Student: The target is a type II toxin-antitoxin system RelE/ParE family toxin from Candidatus Wolfebacteria.

Target sequence: MYKIVYTKVFERDFKKLDNSIAKRILDKISELAQNPHNIELLKHSPKDLPNLCKLRMGDWRILFWTDFKNKIITLYAVEHRSKIYRNLE

Starting nanobody, numbered sequentially: QVQLVESGGGLVRPGGSLRLSCAASGSLGLPIYTGWYRQAPGKQRELVARINFKGEINYADSVKGRFTISRDNAKNAVYLQMNSLKPEDTAVYYCNAKILLYGVRNYWGQGTQVTVSS

The two are predicted to dock like this:
């Protein structure tokens, strides 16, 4: 089972969510922590955010990194799919 | 690896006040809910007060207006101010935290006795 850590960006994003969405995102993160296989990389990770992965939950995306060696998942952000803010694919 | 330690219980007369404290150690996770439950002899454990990750607070109807929950994130601590105590508040009070760390898990303290009697 992987240890979860998170950034200040993720914390701010998470606190803005409706309680029902937040619960669904926590369920997905818990599933990821048990079995972080078949993770999806972003097509165009920013230079300062290399190897960023995404996990889909409805219209929302959880952005994270996985350290397989140390079994750590670092939660970076959670964003609605309609957001064009970073051109992340 | 997360431990919750309660303090502040005791014996008090009706109308009195107590302040319960709960300190968390070893927590590096995201707190989802933190709060207090109580269990009187012969009764089921019931929610008293809970504060969520957004700071939203829920109280049991029986304690509204008398009890106040608060949180100090810097100290990883949660508090329950109990005013206007009644004999029916007599119970073991348990600190509870739901935390995302290795998934979402509930953690419980050992409990602290609160006794309200003449």
């Amino acid at each position: 089972m992987y240890k979860i850590v998170y950034t200040k960006v993720f914390e701010r994003d998470f606190k803005k969510l409706d309680n029902s969405i937040a619960k669904r995102i926590l369920d997905k993160i818990s599933e990821l922590a048990q079995n972080p296989h078949n993770i999806e990389l972003l097509k165009h990770s920013p230079k300062d955010l290399p190897n960023l992965c995404k996990l889909r939950m409805g219209d929302w995306r959880i952005l994270f990194w996985t350290d397989f060696k140390n079994k750590i998942i670092t939660l970076y952000a959670v964003e609605h799919r309609s957001k064009i803010y970073r051109n992340l694919e | 690896q997360v431990q919750l330690v309660e303090s502040g219980g005791g014996l008090v007369r009706p109308g009195g006040s107590l302040r319960l404290s709960c300190a968390a150690s070893g927590s590096l996770g995201l707190p989802i809910y933190t709060g207090w439950y109580r269990q009187a002899p012969g009764k089921q454990r019931e929610l008293v007060a809970r504060i969520n990750f957004k700071g939203e607070i829920n109280y049991a109807d029986s304690v509204k207006g008398r009890f106040t929950i608060s949180r100090d994130n810097a100290k990883n601590a949660v508090y329950l101010q109990m005013n206007s105590l009644k004999p029916e508040d007599t119970a073991v009070y348990y600190c509870n935290a739901k935390i995302l760390l290795y998934g979402v898990r509930n953690y419980w303290g050992q409990g602290t006795q609160v006794t309200v009697s003449s």

Tutor: All the structures and binding outcomes here are computed, not measured.

Student: The first mutant combines Leu30Met in CDR1 with Leu101Asp in CDR3. Leu30 packs against the target's Tyr6 and Phe14, while Leu101 grazes its Ile4. Is this predicted to bind more strongly or more weakly than the start?

Tutor: More strongly, so it becomes the running best. Met30 adds the target's Phe10 to those contacts, and Asp101 forms a backbone-to-backbone hydrogen bond with its strand at Ile4. Flexible methionine may fit the aromatic cluster better, though either mutation could be responsible.

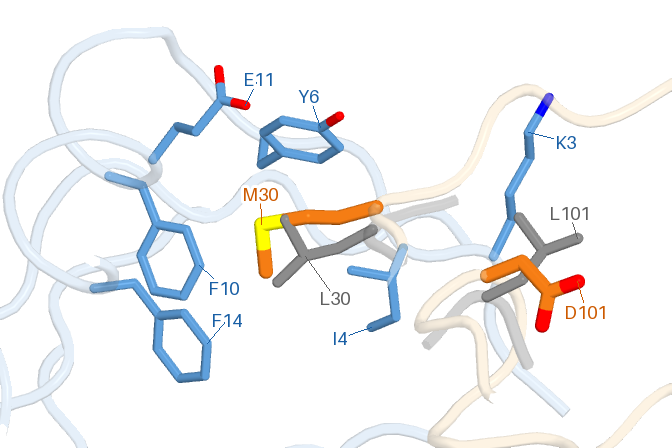
Leu30Met and Leu101Asp, old side chains gray and new ones orange, with target residues including Ile4, Tyr6, Phe10 and Phe14 in blue. Dashes in these pictures mark polar contacts in a single prediction; the discussion ignores those that don't recur across predictions.

Student: In CDR2, Asn52 brushes the target's Asn19, and Phe53 lies against its Phe14, Lys15 and Ala22. Does Asn52Phe with Phe53Leu strengthen predicted binding?

Tutor: No, it weakens greatly. No reliable binding arrangement emerges, so the contacts can't explain why. A large ring at 52 might crowd the loop.

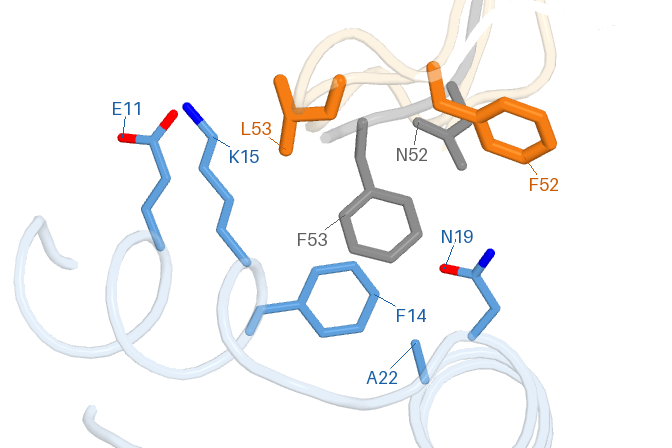
Asn52Phe and Phe53Leu, overlaid on the earlier design's pose, near target Phe14, Lys15, Asn19 and Ala22.

Student: Evaluate Glu56Asp with Asp101Leu. Glu56, in CDR2, hydrogen-bonds to the target's Asn19, and Asp101 has that backbone bond to Ile4.

Tutor: Predicted affinity decreases. Leu101 keeps the backbone bond and packs against target Lys3. The shorter Asp56 hardly reaches Asn19, and the binder's Lys54 also loses a hydrogen bond to that residue. Weaker polar anchoring may contribute, as may losing the charge at 101.

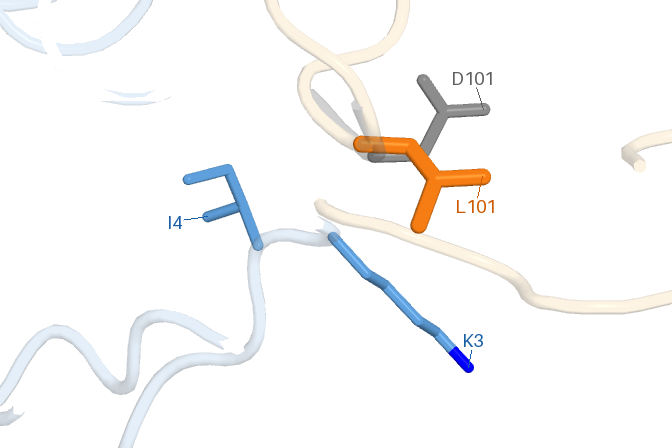
Asp101Leu beside target Lys3 and Ile4.

Student: Take Asp101Glu with Gly103Asn. Asp101 bonds to the target's Ile4, and Gly103 lightly touches its Tyr2, Ile4, Ser30 and Ala33. Stronger or weaker than the running best?

Tutor: Far weaker in the prediction, with no trustworthy placement on the target. Glycine may suit that narrow spot because it has no side chain, but the two mutations aren't separated.

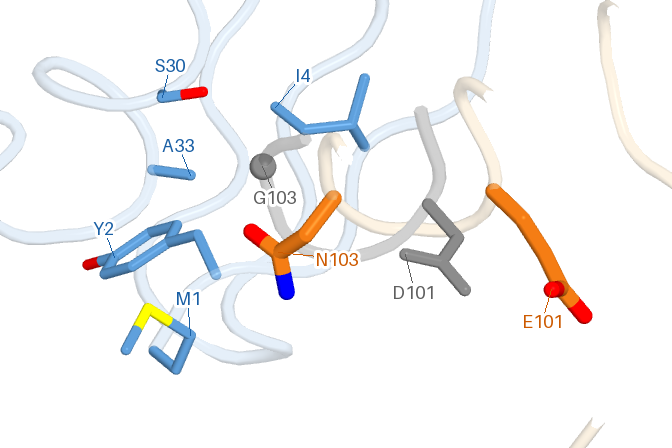
Asp101Glu and Gly103Asn with target Tyr2, Ile4, Ser30 and Ala33.

Student: Lys54, in CDR2, hydrogen-bonds to the target's Asn19 and the backbone of its Leu17. Does Lys54Thr bring stronger binding?

Tutor: No, predicted binding falls sharply, and the complex becomes too uncertain to read. Threonine is probably too short to replace the bonds that lysine makes.

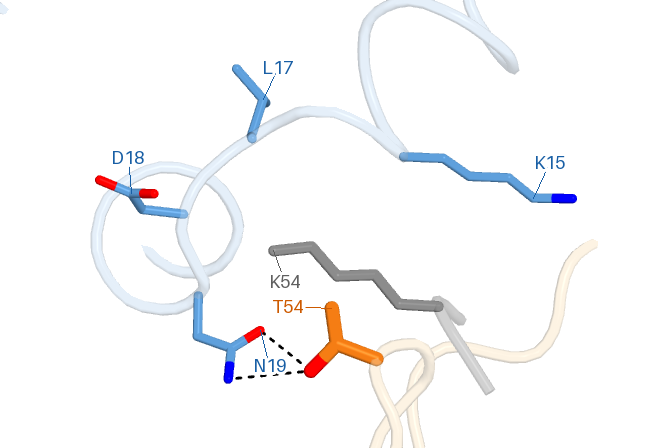
Lys54Thr near target Lys15, Leu17, Asp18 and Asn19.

Student: In CDR3, Tyr102 covers the target's Met1, Tyr2 and Lys3. Val104 packs against its Leu26 and makes a backbone hydrogen bond to its Ser30. How do Tyr102Gly and Val104Leu affect affinity?

Tutor: Computed affinity drops steeply. Leu104 still meets Leu26, but the Ser30 bond and the ring's packing vanish. The backbone bond to target Ile4 shifts from Asp101 to Gly102, and Lys54 lets go of target Asn19. The loop appears to slip out of position.

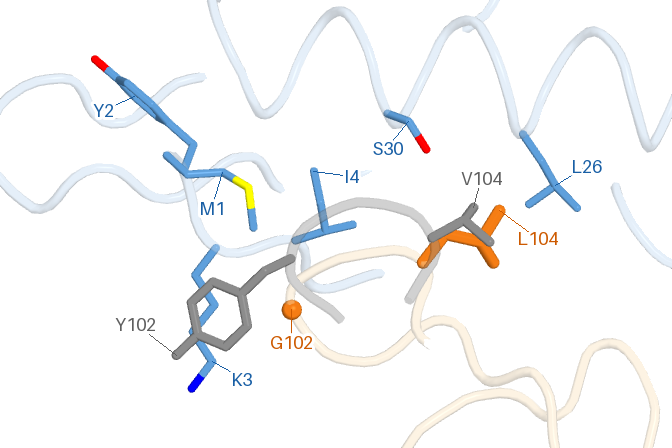
Tyr102Gly and Val104Leu with target Met1 through Ile4, Leu26 and Ser30.

Student: Consider Pro31Ile with Phe53Ile. Pro31, in CDR1, has no lasting target contact, and Phe53 meets the target's Phe14, Lys15 and Ala22. Is this a stronger binder or a weaker one?

Tutor: A stronger one, as modelled, and both mutations carry forward. Ile31 stays off the target, Ile53 keeps Phe14 and Lys15, and Met30 gains target Glu11. A smaller hydrophobic side chain at 53, or a backbone freed from proline, may let the loops settle better.

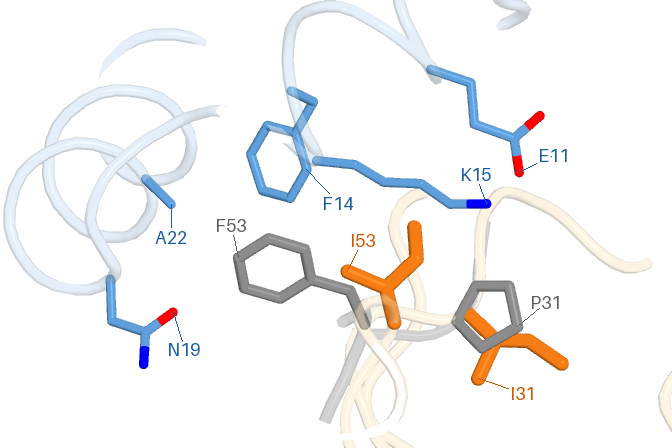
Pro31Ile and Phe53Ile with target Glu11, Phe14, Lys15 and Ala22.

Student: Does Asp101Glu with Gly103Asp improve binding? Asp101 holds the target's Ile4 backbone, and Gly103 skims its Ile4, Ser30 and Ala33, along with Tyr2.

Tutor: No, the prediction is much weaker. Glu101 loses steady contact, Asp103 meets target Met1, and Tyr102 takes over the Ile4 bond. The binder's Leu100 trades target Ile29 for Tyr6. Met30 gains a backbone bond to Tyr6 but loses Phe10, and Lys54 loses Asn19. This rearrangement again suggests little room at 103, though Glu101 accompanies both substitutions there.

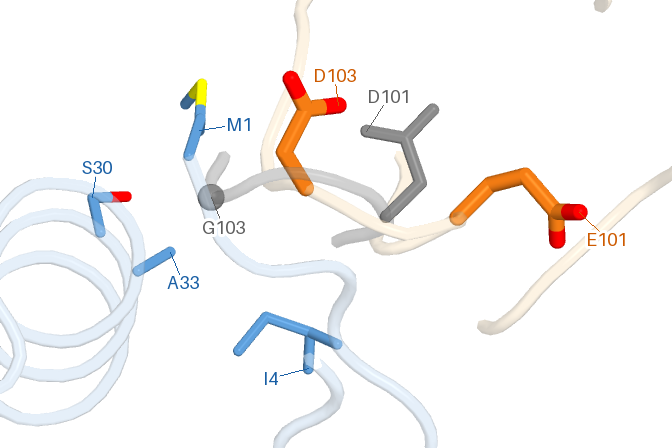
Asp101Glu and Gly103Asp near target Met1, Ile4, Ser30 and Ala33.

Student: Evaluate Lys98Glu. Lys98 is in CDR3 and makes no consistent contact with the target.

Tutor: Predicted affinity increases, making this the running best. Glu98 makes no steady contact either, so the contacts don't explain the gain. Reversing the charge might suit this lysine-rich target or stabilize the loop.

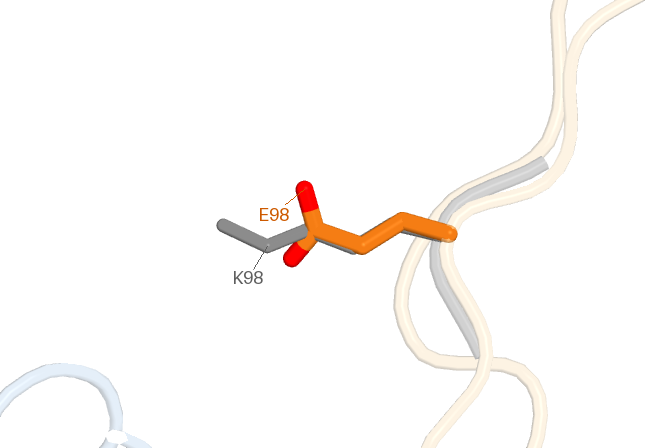
Lys98Glu, with no target residue close enough to be drawn.

Student: What about Asp101Tyr alone, replacing the residue whose backbone bonds to target Ile4? Stronger or weaker?

Tutor: Weaker, by prediction. Tyr101 keeps that bond and adds packing against target Lys3, so extra contact doesn't guarantee a gain. A small, negative side chain may suit the positive lysine's surroundings better, although no salt bridge appears.

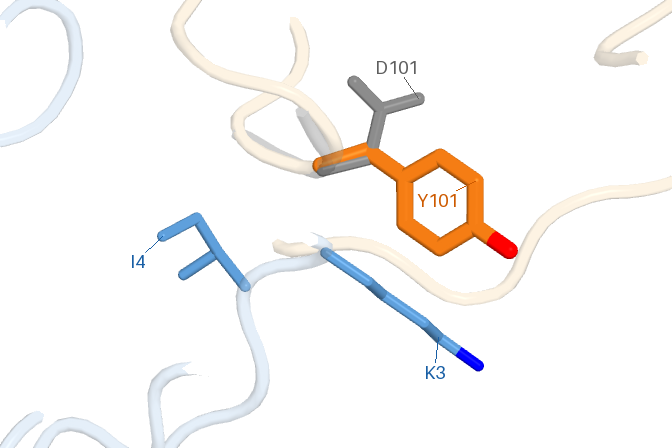
Asp101Tyr beside target Lys3 and Ile4.

Student: Does Asp101Gly with Tyr102His strengthen binding? The old residues provide the bond to target Ile4 and the packing over its Met1, Tyr2 and Lys3.

Tutor: No, computed binding weakens greatly. Gly101 preserves the bond, but His102 packs only against Lys3. The smaller ring covers less, and glycine may also loosen the loop.

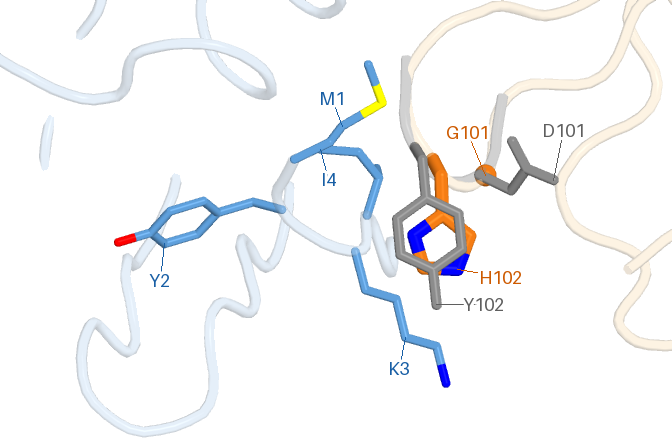
Asp101Gly and Tyr102His with target Met1 through Ile4.

Student: And what is the effect of Tyr102Ser alone, removing the ring from the target's first three residues?

Tutor: Predicted affinity decreases. Ser102 packs only against target Met1. This mutant isolates position 102 and suggests that tyrosine's broad surface is useful there.

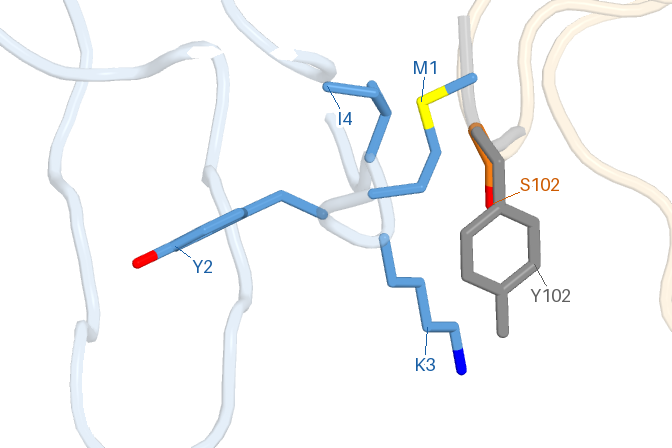
Tyr102Ser with target Met1 through Ile4.

Student: Ile53 rests on the target's Phe14 and Lys15, and Asp101 bonds to its Ile4. Is Ile53Asn with Asp101Asn stronger or weaker?

Tutor: Much weaker, as computed. Asn53 keeps only Phe14, Asn101 retains the backbone bond, and Tyr102 loses target Met1. A polar amide probably suits Phe14 poorly, and neutralizing 101 may add to the cost.

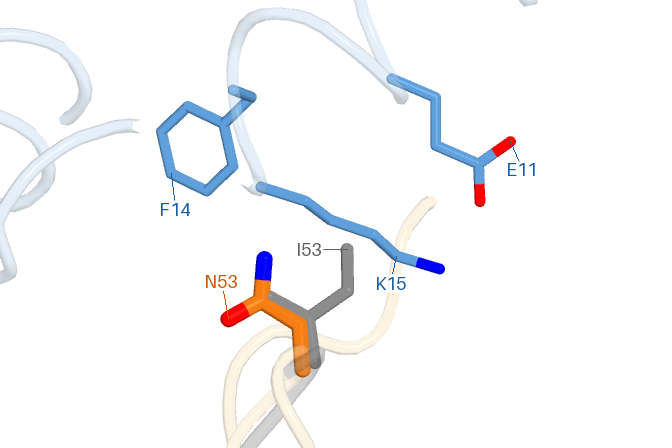
Ile53Asn near target Glu11, Phe14 and Lys15.

Student: Ile32, in CDR1, packs against the target's Phe14 and Leu26, and Leu100, in CDR3, against its Ile4 and Ile29. Do Ile32Phe and Leu100Phe bring stronger binding?

Tutor: No, predicted binding is far weaker, and no dependable complex emerges. Both sites are hydrophobic, but one or both may lack room for a ring.

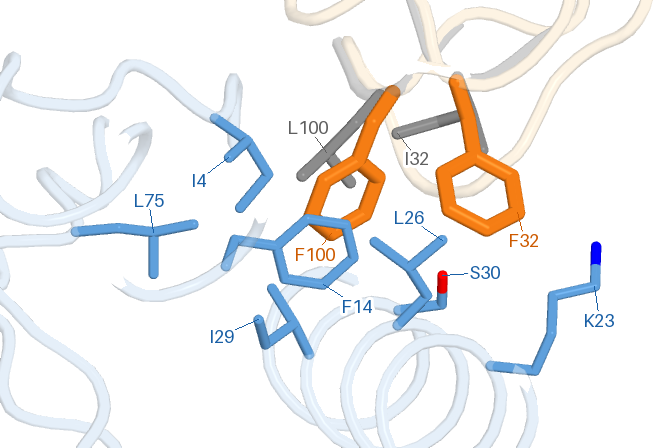
Ile32Phe and Leu100Phe with target Ile4, Phe14, Leu26 and Ile29.

Student: Evaluate Met30Leu with Asp101Leu, which restores two starting residues. Met30 touches the target's Tyr6, Phe10, Glu11 and Phe14, and Asp101 bonds to its Ile4.

Tutor: Modelled affinity decreases. Leu30 loses both phenylalanines, while Leu101 keeps the backbone bond and packs against target Lys3. That supports Met30 and Asp101 as a pair, with methionine's reach a plausible contributor.

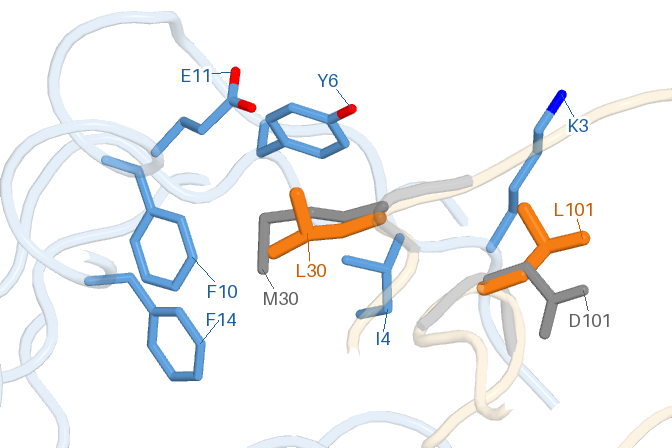
Met30Leu and Asp101Leu with target Lys3, Ile4, Tyr6, Phe10, Glu11 and Phe14.

Student: Lys54 packs against target Lys15 and bonds to its Leu17 backbone and Asn19. Gly103 grazes its Ile4, Ser30 and Ala33. Is Lys54Arg with Gly103Ser stronger or weaker?

Tutor: Weaker in the prediction. Arg54 keeps Lys15 and Leu17, but both it and Glu56 lose their bonds to Asn19. Ser103 only brushes Ser30. Arginine's broader tip may disturb the polar network, though serine could share the blame.

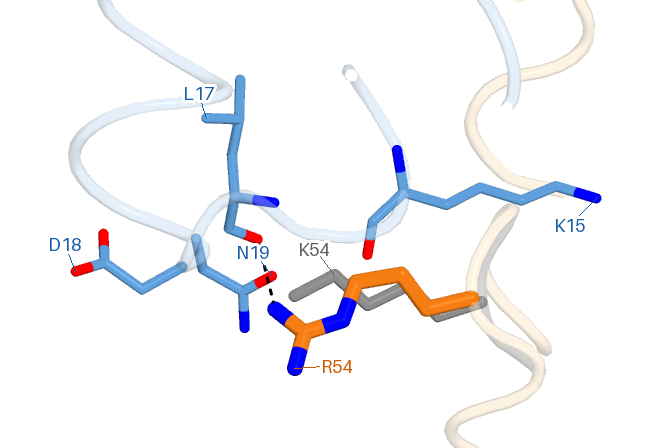
Lys54Arg near target Lys15, Leu17, Asp18 and Asn19.

Student: Do Tyr102Gly and Val104Leu strengthen the current running best? Tyr102 still covers target Met1 through Lys3, and Val104 holds its Leu26 and Ser30.

Tutor: No, predicted binding is again far weaker. Leu104 keeps both contacts this time, but Gly102 only skims the target, and Asp101 loses its bond to Ile4. This suggests the ring also helps hold the loop against the strand.

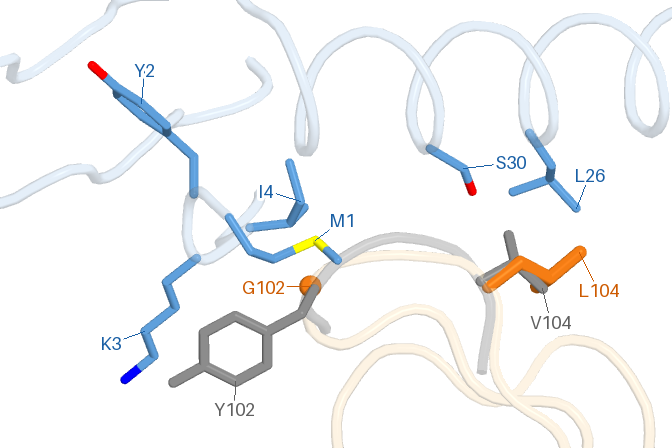
Tyr102Gly and Val104Leu with target Met1 through Ile4, Leu26 and Ser30.

Student: Which design is best overall?

Tutor: The one carrying Leu30Met, Pro31Ile, Phe53Ile, Lys98Glu and Leu101Asp. It is predicted to bind far better than the start, with a confidently modelled interface.

Final sequence: QVQLVESGGGLVRPGGSLRLSCAASGSLGMIIYTGWYRQAPGKQRELVARINIKGEINYADSVKGRFTISRDNAKNAVYLQMNSLKPEDTAVYYCNAEILDYGVRNYWGQGTQVTVSS

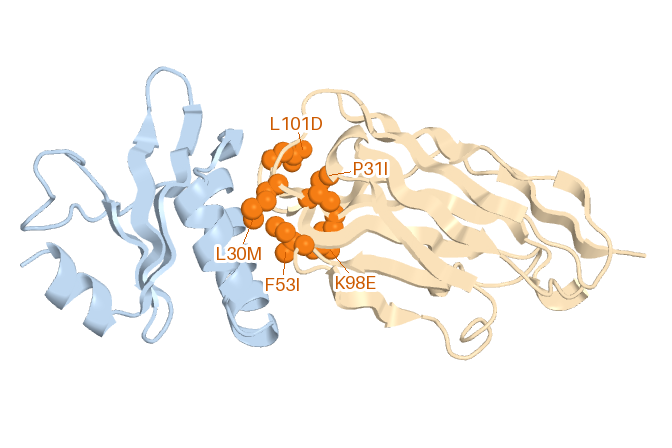
The final complex, target pale blue and binder pale orange, with side chains that differ from the start as orange spheres.

Student: What does this target want from a binder?

Tutor: The predictions favor flexible or branched hydrophobic side chains against its helices. Binder Met30 meets target Tyr6, Phe10 and Phe14; Ile32 meets Phe14 and Leu26; Ile53 meets Phe14 and Lys15; Leu100 meets Ile4 and Ile29; and Val104 meets Leu26. They also favor long polar side chains, Lys54 and Glu56, at target Asn19.

Along the target's first strand, they favor binder Asp101 pairing its backbone with Ile4, a broad aromatic at 102 and glycine at 103. Glu98 helps without steady contact.

They argue against shortening Lys54, shrinking Tyr102 or putting a bulky side chain at 101. Rings at 32, 52 and 100, a polar residue at 53 and side chains at 103 also look unfavorable, though that evidence comes only from double mutants.